The binder covered a stretch of exposed β-strands and their flanking loops on a PLD phosphodiesterase domain-containing protein from an Omnitrophica bacterium. This surface mixed aliphatic and aromatic side chains with small polar ones. The binder was a helical minibinder of 77 residues.

Target sequence: MALTKNRLPVGDWLTGAIKPNQVNVGTTPTPLPTTALNHRRSIIVYNNGSNTVYLGDANVTVGNGLPMPPGGSYSFKLDVGVVLYGVVASGTEDVRILEGS

Starting binder sequence: SERQLRELIRIMVQHLVKRLEKGKFTKEMVIEIIRQKVKHLSEFTGLSPEEILNIFLEEAKDNPTVLNAAKEVLKEQ

The predicted pose of the binder on its target:
Amino acid sequence: MALTKNRLPVGDWLTGAIKPNQVNVGTTPTPLPTTALNHRRSIIVYNNGSNTVYLGDANVTVGNGLPMPPGGSYSFKLDVGVVLYGVVASGTEDVRILEGS
Amino acid sequence: SERQLRELIRIMVQHLVKRLEKGKFTKEMVIEIIRQKVKHLSEFTGLSPEEILNIFLEEAKDNPTVLNAAKEVLKEQ
């Protein structure tokens, strides 16, 4: 069965509503994703890069963040009002995101 | 959408292949990554682990090490 639901009304609240995204996470706390899915209840993040990404809030540092090494992922139950951030020690890293509502 | 999920899995498979080719990942690491990702995607989408793994098998068909890793995870289901 396809994951796509034919969603006609505004407010895409159907089981299996999914929005993918990509963010280049830099050396300052970077929101994941830049613009959150309306009514989001869950998020998956995946490190598609070559170096560790550290997860946390707007004040995350490489010293205090939750490490997500290359190939690592986390699944969180986070409502839209809670913004997840990532940060890296240097350069940028490719982080892939799925949000669900 | 199923297309968007399939695209994400394709991107993950390509990343795993690249890390294996560079000697950064072992097959055992790839198995664990797929196992964890199948769990996360199954919980997220409501699809069974087997349905998620079938997508991995399709996207990894040309990449024997990743394909075999996905098959190992499928045997655990």

All the complexes were modeled, and all the binding outcomes are predictions drawn from those models, not measurements.

In the starting design, the binder's first helix ran from Pro20 and Leu98 of the target, past Arg96 and Tyr46, to the loop around Asn48. The second helix crossed the target strand bearing Ser73 and reached Ile44 and its neighbors. Each trial mutated the running best, which at first was this design.

Trial 1 made Phe44→Met in the second helix, and the predicted result was a large loss. The phenylalanine had rested against target Ile18, Ser42, Ile43, Ile44, Leu98, Glu99 and Gly100. With methionine, the model could not place the binder reliably, so there were no new contacts to read. In this background, a flexible chain may have been a poor substitute for a broad, rigid ring. The starting design remained the running best.

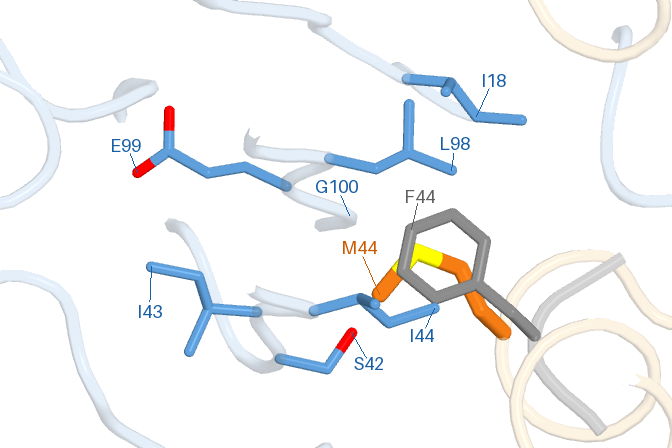
Phe44→Met near target Ile18, Ile44 and Leu98, with the old side chain in gray, the new one in orange and the target's residues in blue. The close-ups each come from a single predicted structure, whose polar contacts are dashed; the discussion ignores those that don't recur across predictions.

Trial 2 tried Lys37→Gln, also in the second helix, which made the binder far more likely to bind, by the model. The lysine had lain against target Tyr46 and Ser73. Glutamine kept the tyrosine contact and formed a hydrogen bond to the serine. A neutral side chain probably suited this spot because a charge is costly to bury without an acidic partner. The gain came even though binder Arg19 lost touch with target Pro70, and binder Phe44 with target Ile43. Gln37 was carried forward.

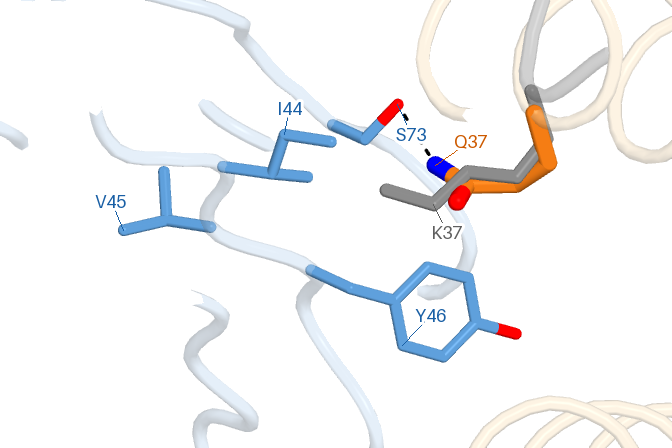
Lys37→Gln beside target Tyr46 and Ser73.

Trial 3 combined Glu7→Asp/Leu8→Met/Glu51→Lys for a predicted gain. In the first helix, Leu8 had touched only target Leu98, whereas the longer methionine also reached Pro20 and Arg96. Position 7 had no lasting contact before or after, and position 51, in the third helix, went from grazing target Met1 to grazing Pro9. The wider reach of Met8 was the most visible explanation, but the trial did not isolate it. All three mutations entered the running best.

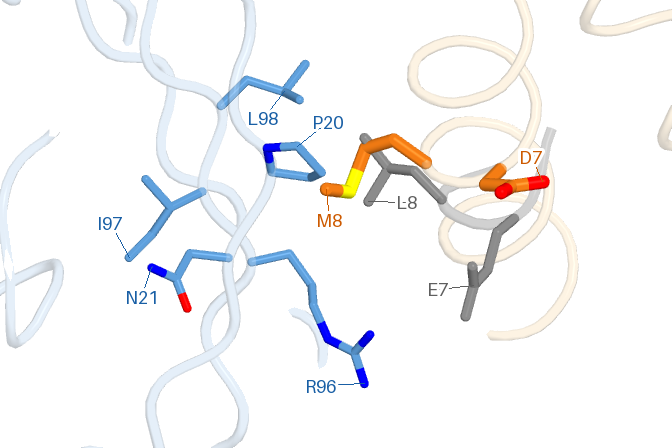
Leu8→Met and Glu7→Asp, with target Pro20, Arg96 and Leu98.

In trial 4, Ile11→Leu was predicted to be harmful. Isoleucine, in the first helix, had leaned on target Arg96, and leucine added Tyr46 and Asn48. Binder His15 also picked up target Pro70, and binder Leu41 met target Ile44. However, the binder lost its hydrogen bond from Gln37 to target Ser73, along with the contacts of Met8 with target Pro20 and Thr45 with target Trp13. Moving the branch point of the side chain seems to have shifted how the binder sat, at a cost the new contacts did not repay. Ile11 stayed.

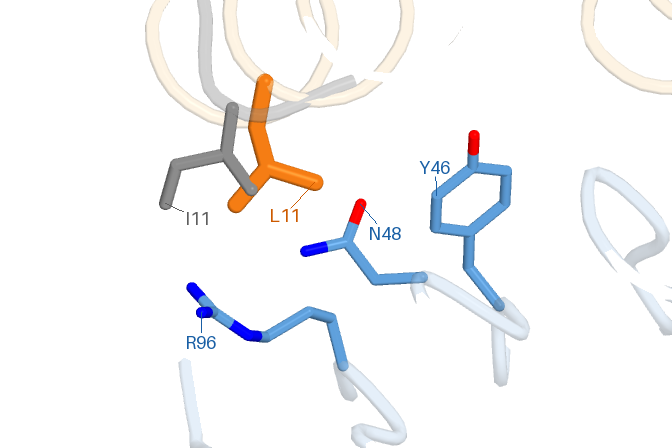
Ile11→Leu among target Tyr46, Asn48 and Arg96.

Trial 5 introduced Ile11→Val/Gly46→Ala/Lys51→Tyr, and the predicted binding hardly moved. Valine, which branches at the β-carbon as isoleucine does, preserved the contact with target Arg96. Binder Gly46, in the loop after the second helix, had only brushed target Trp13, and Lys51 had only brushed target Pro9. Neither replacement made a steady contact. Together with the leucine result, this suggested that position 11 preferred a β-branched shape. The running best was unchanged.

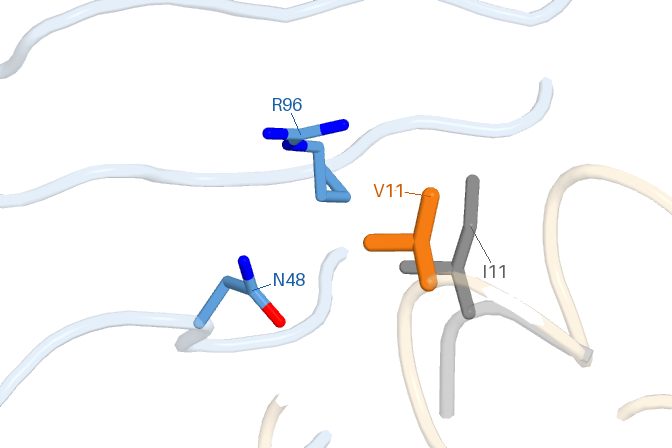
Ile11→Val next to target Asn48 and Arg96.

Gln36→Arg, in trial 6, was predicted to be harmless but no help. This second-helix glutamine had just skimmed target Ser73, and arginine made a hydrogen bond to that residue's backbone. Such a bond at the edge of an interface may do little more than replace one to water. The mutation was not kept.

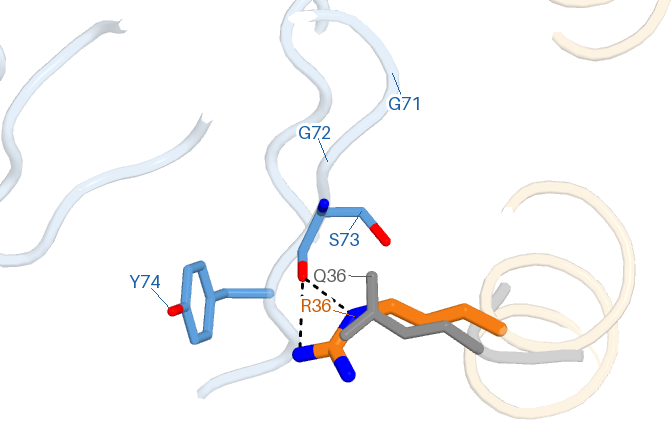
Gln36→Arg alongside target Gly72, Ser73 and Tyr74.

Trial 7 tested Glu2→Ala, which left the binder about as likely to bind, by the model. The glutamate, at the start of the first helix, had made only glancing contact with target Arg7, and alanine made no lasting contact. The opposite charges apparently contributed little. The running best retained Glu2.

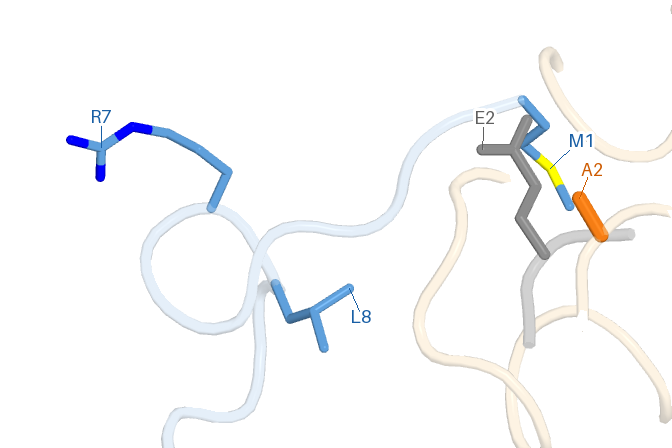
Glu2→Ala near target Met1, Arg7 and Leu8.

Trial 8 brought Met8→Thr/Ile11→His/Leu47→Val and a large predicted loss. The short threonine held on to target Leu98 but no longer reached Pro20 or Arg96. Histidine exchanged the packing against target Arg96 for a hydrogen bond. In the binder's loop, Leu47 had lain against target Leu8, Pro9 and Trp13, while valine touched only Leu14, and binder Thr45 likewise slid from Trp13 to Leu14. Reduced nonpolar contact in several places was a plausible cause, though no single mutation could be blamed. None was adopted.

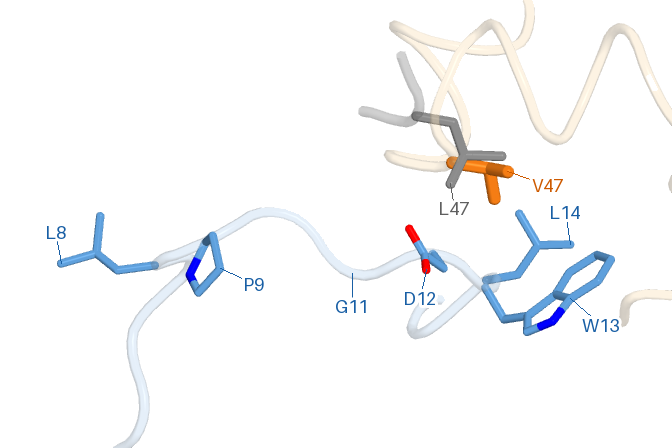
Leu47→Val against the target loop containing Leu8, Pro9, Trp13 and Leu14.

With Ile33→Ala/Gly46→Ile/Lys51→Tyr in trial 9, the design was less likely to bind, by the model. Ile33, in the second helix, had covered target Gly71, which alanine could hardly reach. Binder Ile46 only grazed target Arg7 and Leu14, and Tyr51 again found no partner. Binder Arg19 regained target Pro70 but lost a hydrogen bond to Ser50. Since Tyr51 had been tolerated in trial 5, the likelier causes were the uncovered glycine or a bulky residue in the binder's loop. The running best stood.

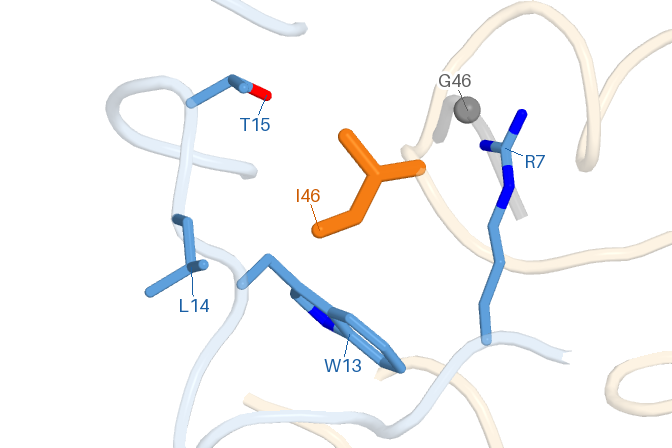
Gly46→Ile near target Arg7, Trp13 and Leu14.

Trial 10, His15→Val/Ile33→Ala/Leu47→Val, was predicted to be very harmful. No dependable complex emerged. His15, in the first helix, had hydrogen-bonded to target Tyr46 and to the backbone of Asn48 and Gly49, which a valine side chain cannot do. The other two mutations shortened the side chains that had met target Gly71 and the Trp13 loop. Both had already appeared in unfavorable combinations, so the histidine's share was uncertain. The set was discarded.

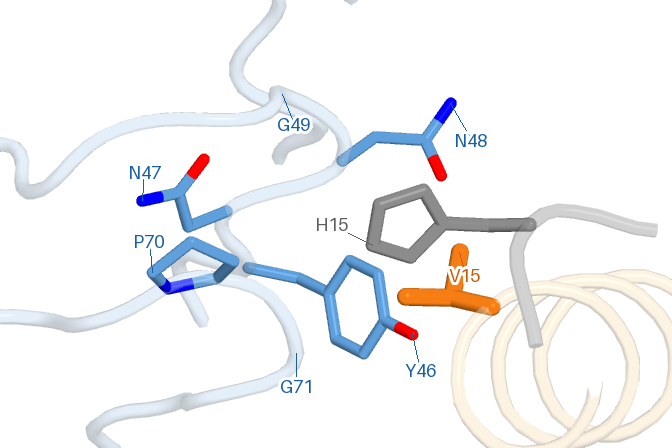
His15→Val facing target Tyr46, Asn48 and Gly49.

Trial 11 made Ile11→Gln/His40→Leu/Thr45→Asn, and the predicted loss was large. The model again failed to settle on a binding position. His40, in the second helix, had lain along target Ser73, Tyr74 and Ser75 and hydrogen-bonded to Ser73, a bond leucine could not supply. Meanwhile, polar amides replaced the β-branched side chains that had touched target Arg96 and Trp13. Any of these changes could have contributed, and none was carried forward.

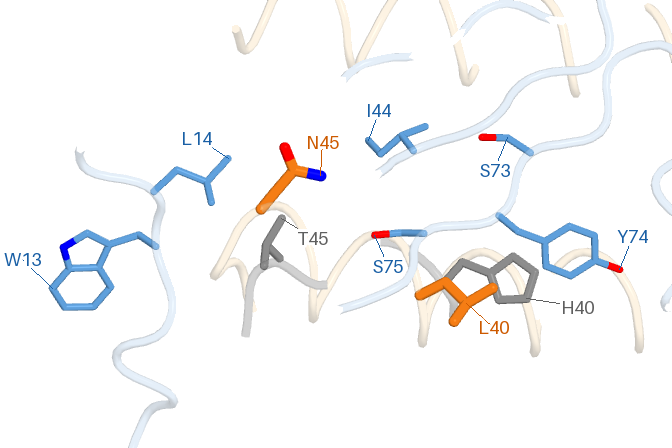
His40→Leu and Thr45→Asn, with target Trp13, Ser73, Tyr74 and Ser75.

In trial 12, Gln37→Leu/Phe44→Met/Phe56→Tyr was predicted to be helpful. Leucine gave up the hydrogen bond to target Ser73 but fitted against both that serine and Tyr46, which suggested that being uncharged mattered more here than being polar. Met44 lost target Ile18, gained Ile43 and kept the rest of the phenylalanine's patch, while its backbone hydrogen-bonded to target Arg7. Position 56, in the third helix, stayed clear of the target. Elsewhere, binder Thr45 gained target Leu14 and binder Met8 let go of Leu98.

Phe44→Met alone had been a large predicted loss in trial 1, so its effect appeared to depend on the surrounding sequence. Leu37, on the same face of the helix, may have helped seat it, but other positions had changed too. All three mutations joined the running best.

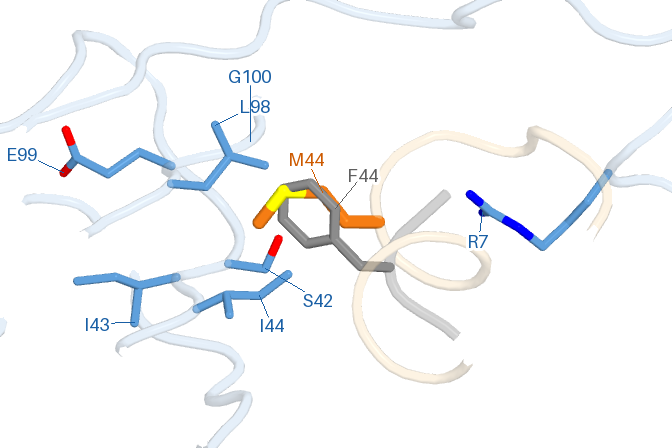
Phe44→Met with target Arg7, Ser42, Ile44 and Leu98.

Trial 13 tried Ser1→Gln/His15→Gln/Phe25→Met, leaving the binder much less likely to bind, by the model. Gln15 kept the contact with target Asn48 and the bond to its backbone, but lost Tyr46 and Gly49. In the loop after the first helix, Met25 scarcely reached target Pro70, where the phenylalanine ring had rested. Binder Arg19 also left target Ser50, and binder Thr45 left Leu14. Gln1 made firmer contact with target Ile18 than serine had, and the binder gained contacts with target Leu98, Tyr46 and the Ser73 backbone. These apparently could not offset the looser hold around the target's Asn48 loop and Pro70. The mutations were dropped.

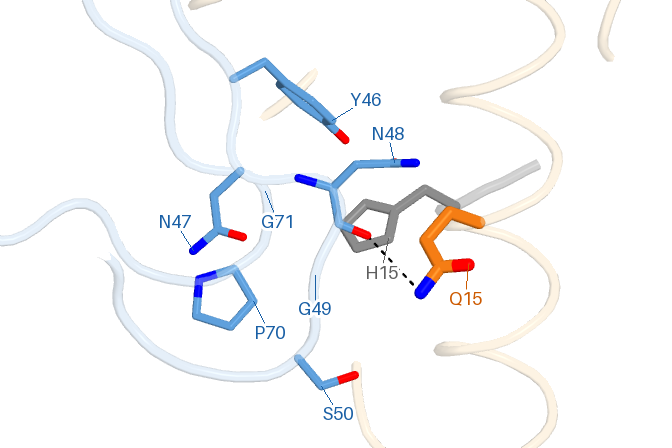
His15→Gln beside target Tyr46, Asn48 and Gly49.

Trial 14 put in Gln4→Trp/Met12→Phe/Ile33→Phe, for a large predicted loss. The original side chains had touched target Pro20, Tyr46 and Gly71, respectively, and the variant yielded no trustworthy binding arrangement. Rigid rings may have crowded the interface or the binder's own core, but there were no new contacts to show where. The running best did not change.

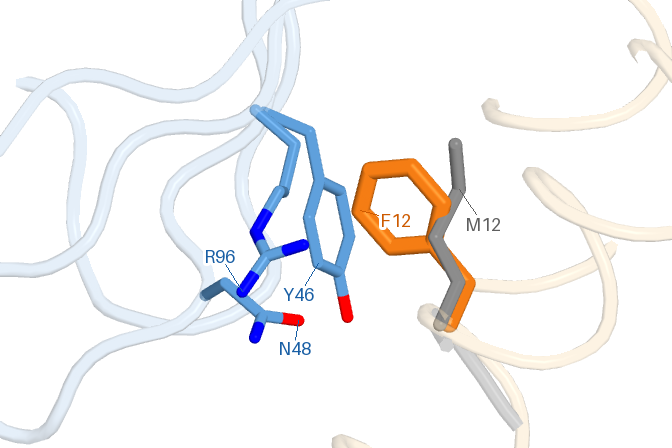
Met12→Phe, with the variant laid onto the earlier design's pose, near target Tyr46, Asn48 and Arg96.

Trial 15 took Gln4→Trp by itself, and it was predicted to be harmless, with no clear gain. Near the start of the first helix, tryptophan traded target Pro20 for Ile18 and Leu98. Binder Met8 recovered target Leu98 and binder Gln36 hydrogen-bonded to target Ser73, while binder Thr45 lost Leu14. Position 4 evidently had room for a large ring, which pointed to Phe12, Phe33 or the combination as the trouble in trial 14. Gln4 was retained.

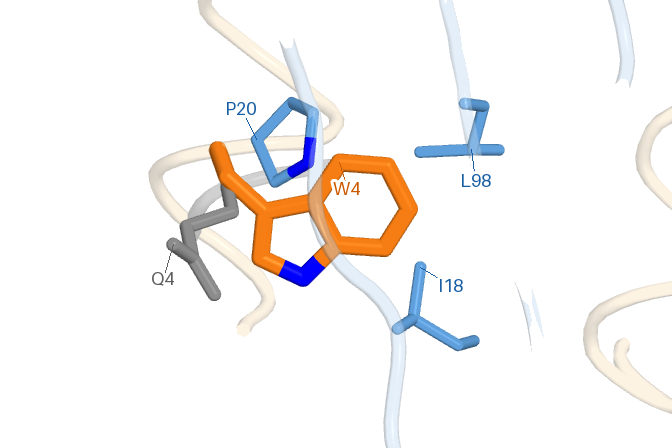
Gln4→Trp near target Ile18, Pro20 and Leu98.

In trial 16, His15→Tyr/Ile33→Thr/His40→Met was predicted to be strongly harmful. The binder could not be positioned with any confidence. Tyrosine's longer ring was unlikely to reproduce the hydrogen bonds of His15 to target Tyr46 and the Asn48 loop, and methionine was a poor replacement for the bond from His40 to target Ser73. Threonine also offered less nonpolar surface to target Gly71. Their separate effects could not be distinguished, and none was kept.

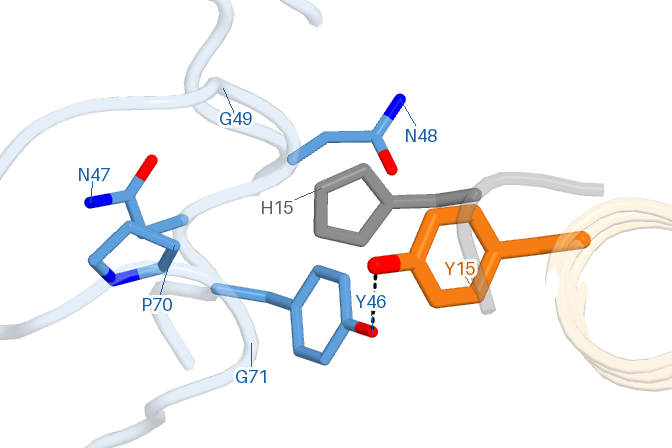
His15→Tyr facing target Tyr46, Asn48 and Gly49.

The overall best was the design from trial 12, which differed from the start by Glu7→Asp/Leu8→Met/Lys37→Leu/Phe44→Met/Glu51→Lys/Phe56→Tyr. Its interface was modeled with confidence, and it was far more likely to bind than the starting design, by the model.

Final binder sequence: SERQLRDMIRIMVQHLVKRLEKGKFTKEMVIEIIRQLVKHLSEMTGLSPEKILNIYLEEAKDNPTVLNAAKEVLKEQ

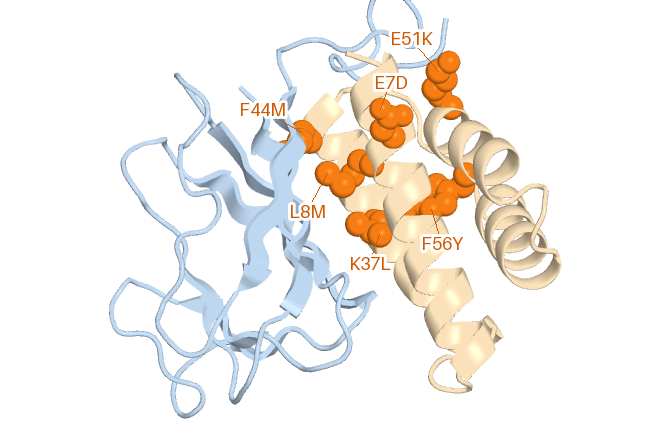
The whole final complex, with the target in pale blue, the binder in pale orange and the side chains that differ from the start as orange spheres.

The predictions favored a binder that covered the target's strands with uncharged side chains and placed a histidine on either side of Tyr46. Binder His15 bonded to that tyrosine and the backbone of the Asn48 loop, and binder His40 bonded to target Ser73. Every variant lacking either histidine was a large predicted loss, although all carried other mutations. The clearest single lesson was at binder position 37, over target Tyr46 and Ser73, where glutamine was favored over lysine and leucine served in the best design.

Around that center, the predictions favored a β-branched aliphatic residue at binder position 11 against target Arg96, and a large hydrophobic one at 44 over target Ile44 and Leu98, with methionine accepted there only in the later background. On evidence from combined mutations, they also favored the reach of binder Met8 toward target Pro20, Met12 on target Tyr46, Phe25 on Pro70, Ile33 on Gly71 and Leu47 on the Trp13 loop. The changes to avoid were leucine at 11, shorter side chains at 8, 33 and 47, and added rings at 12 and 33 together. The mutations tried at binder positions 2, 4 and 36 made little predicted difference, even when they added contacts or hydrogen bonds.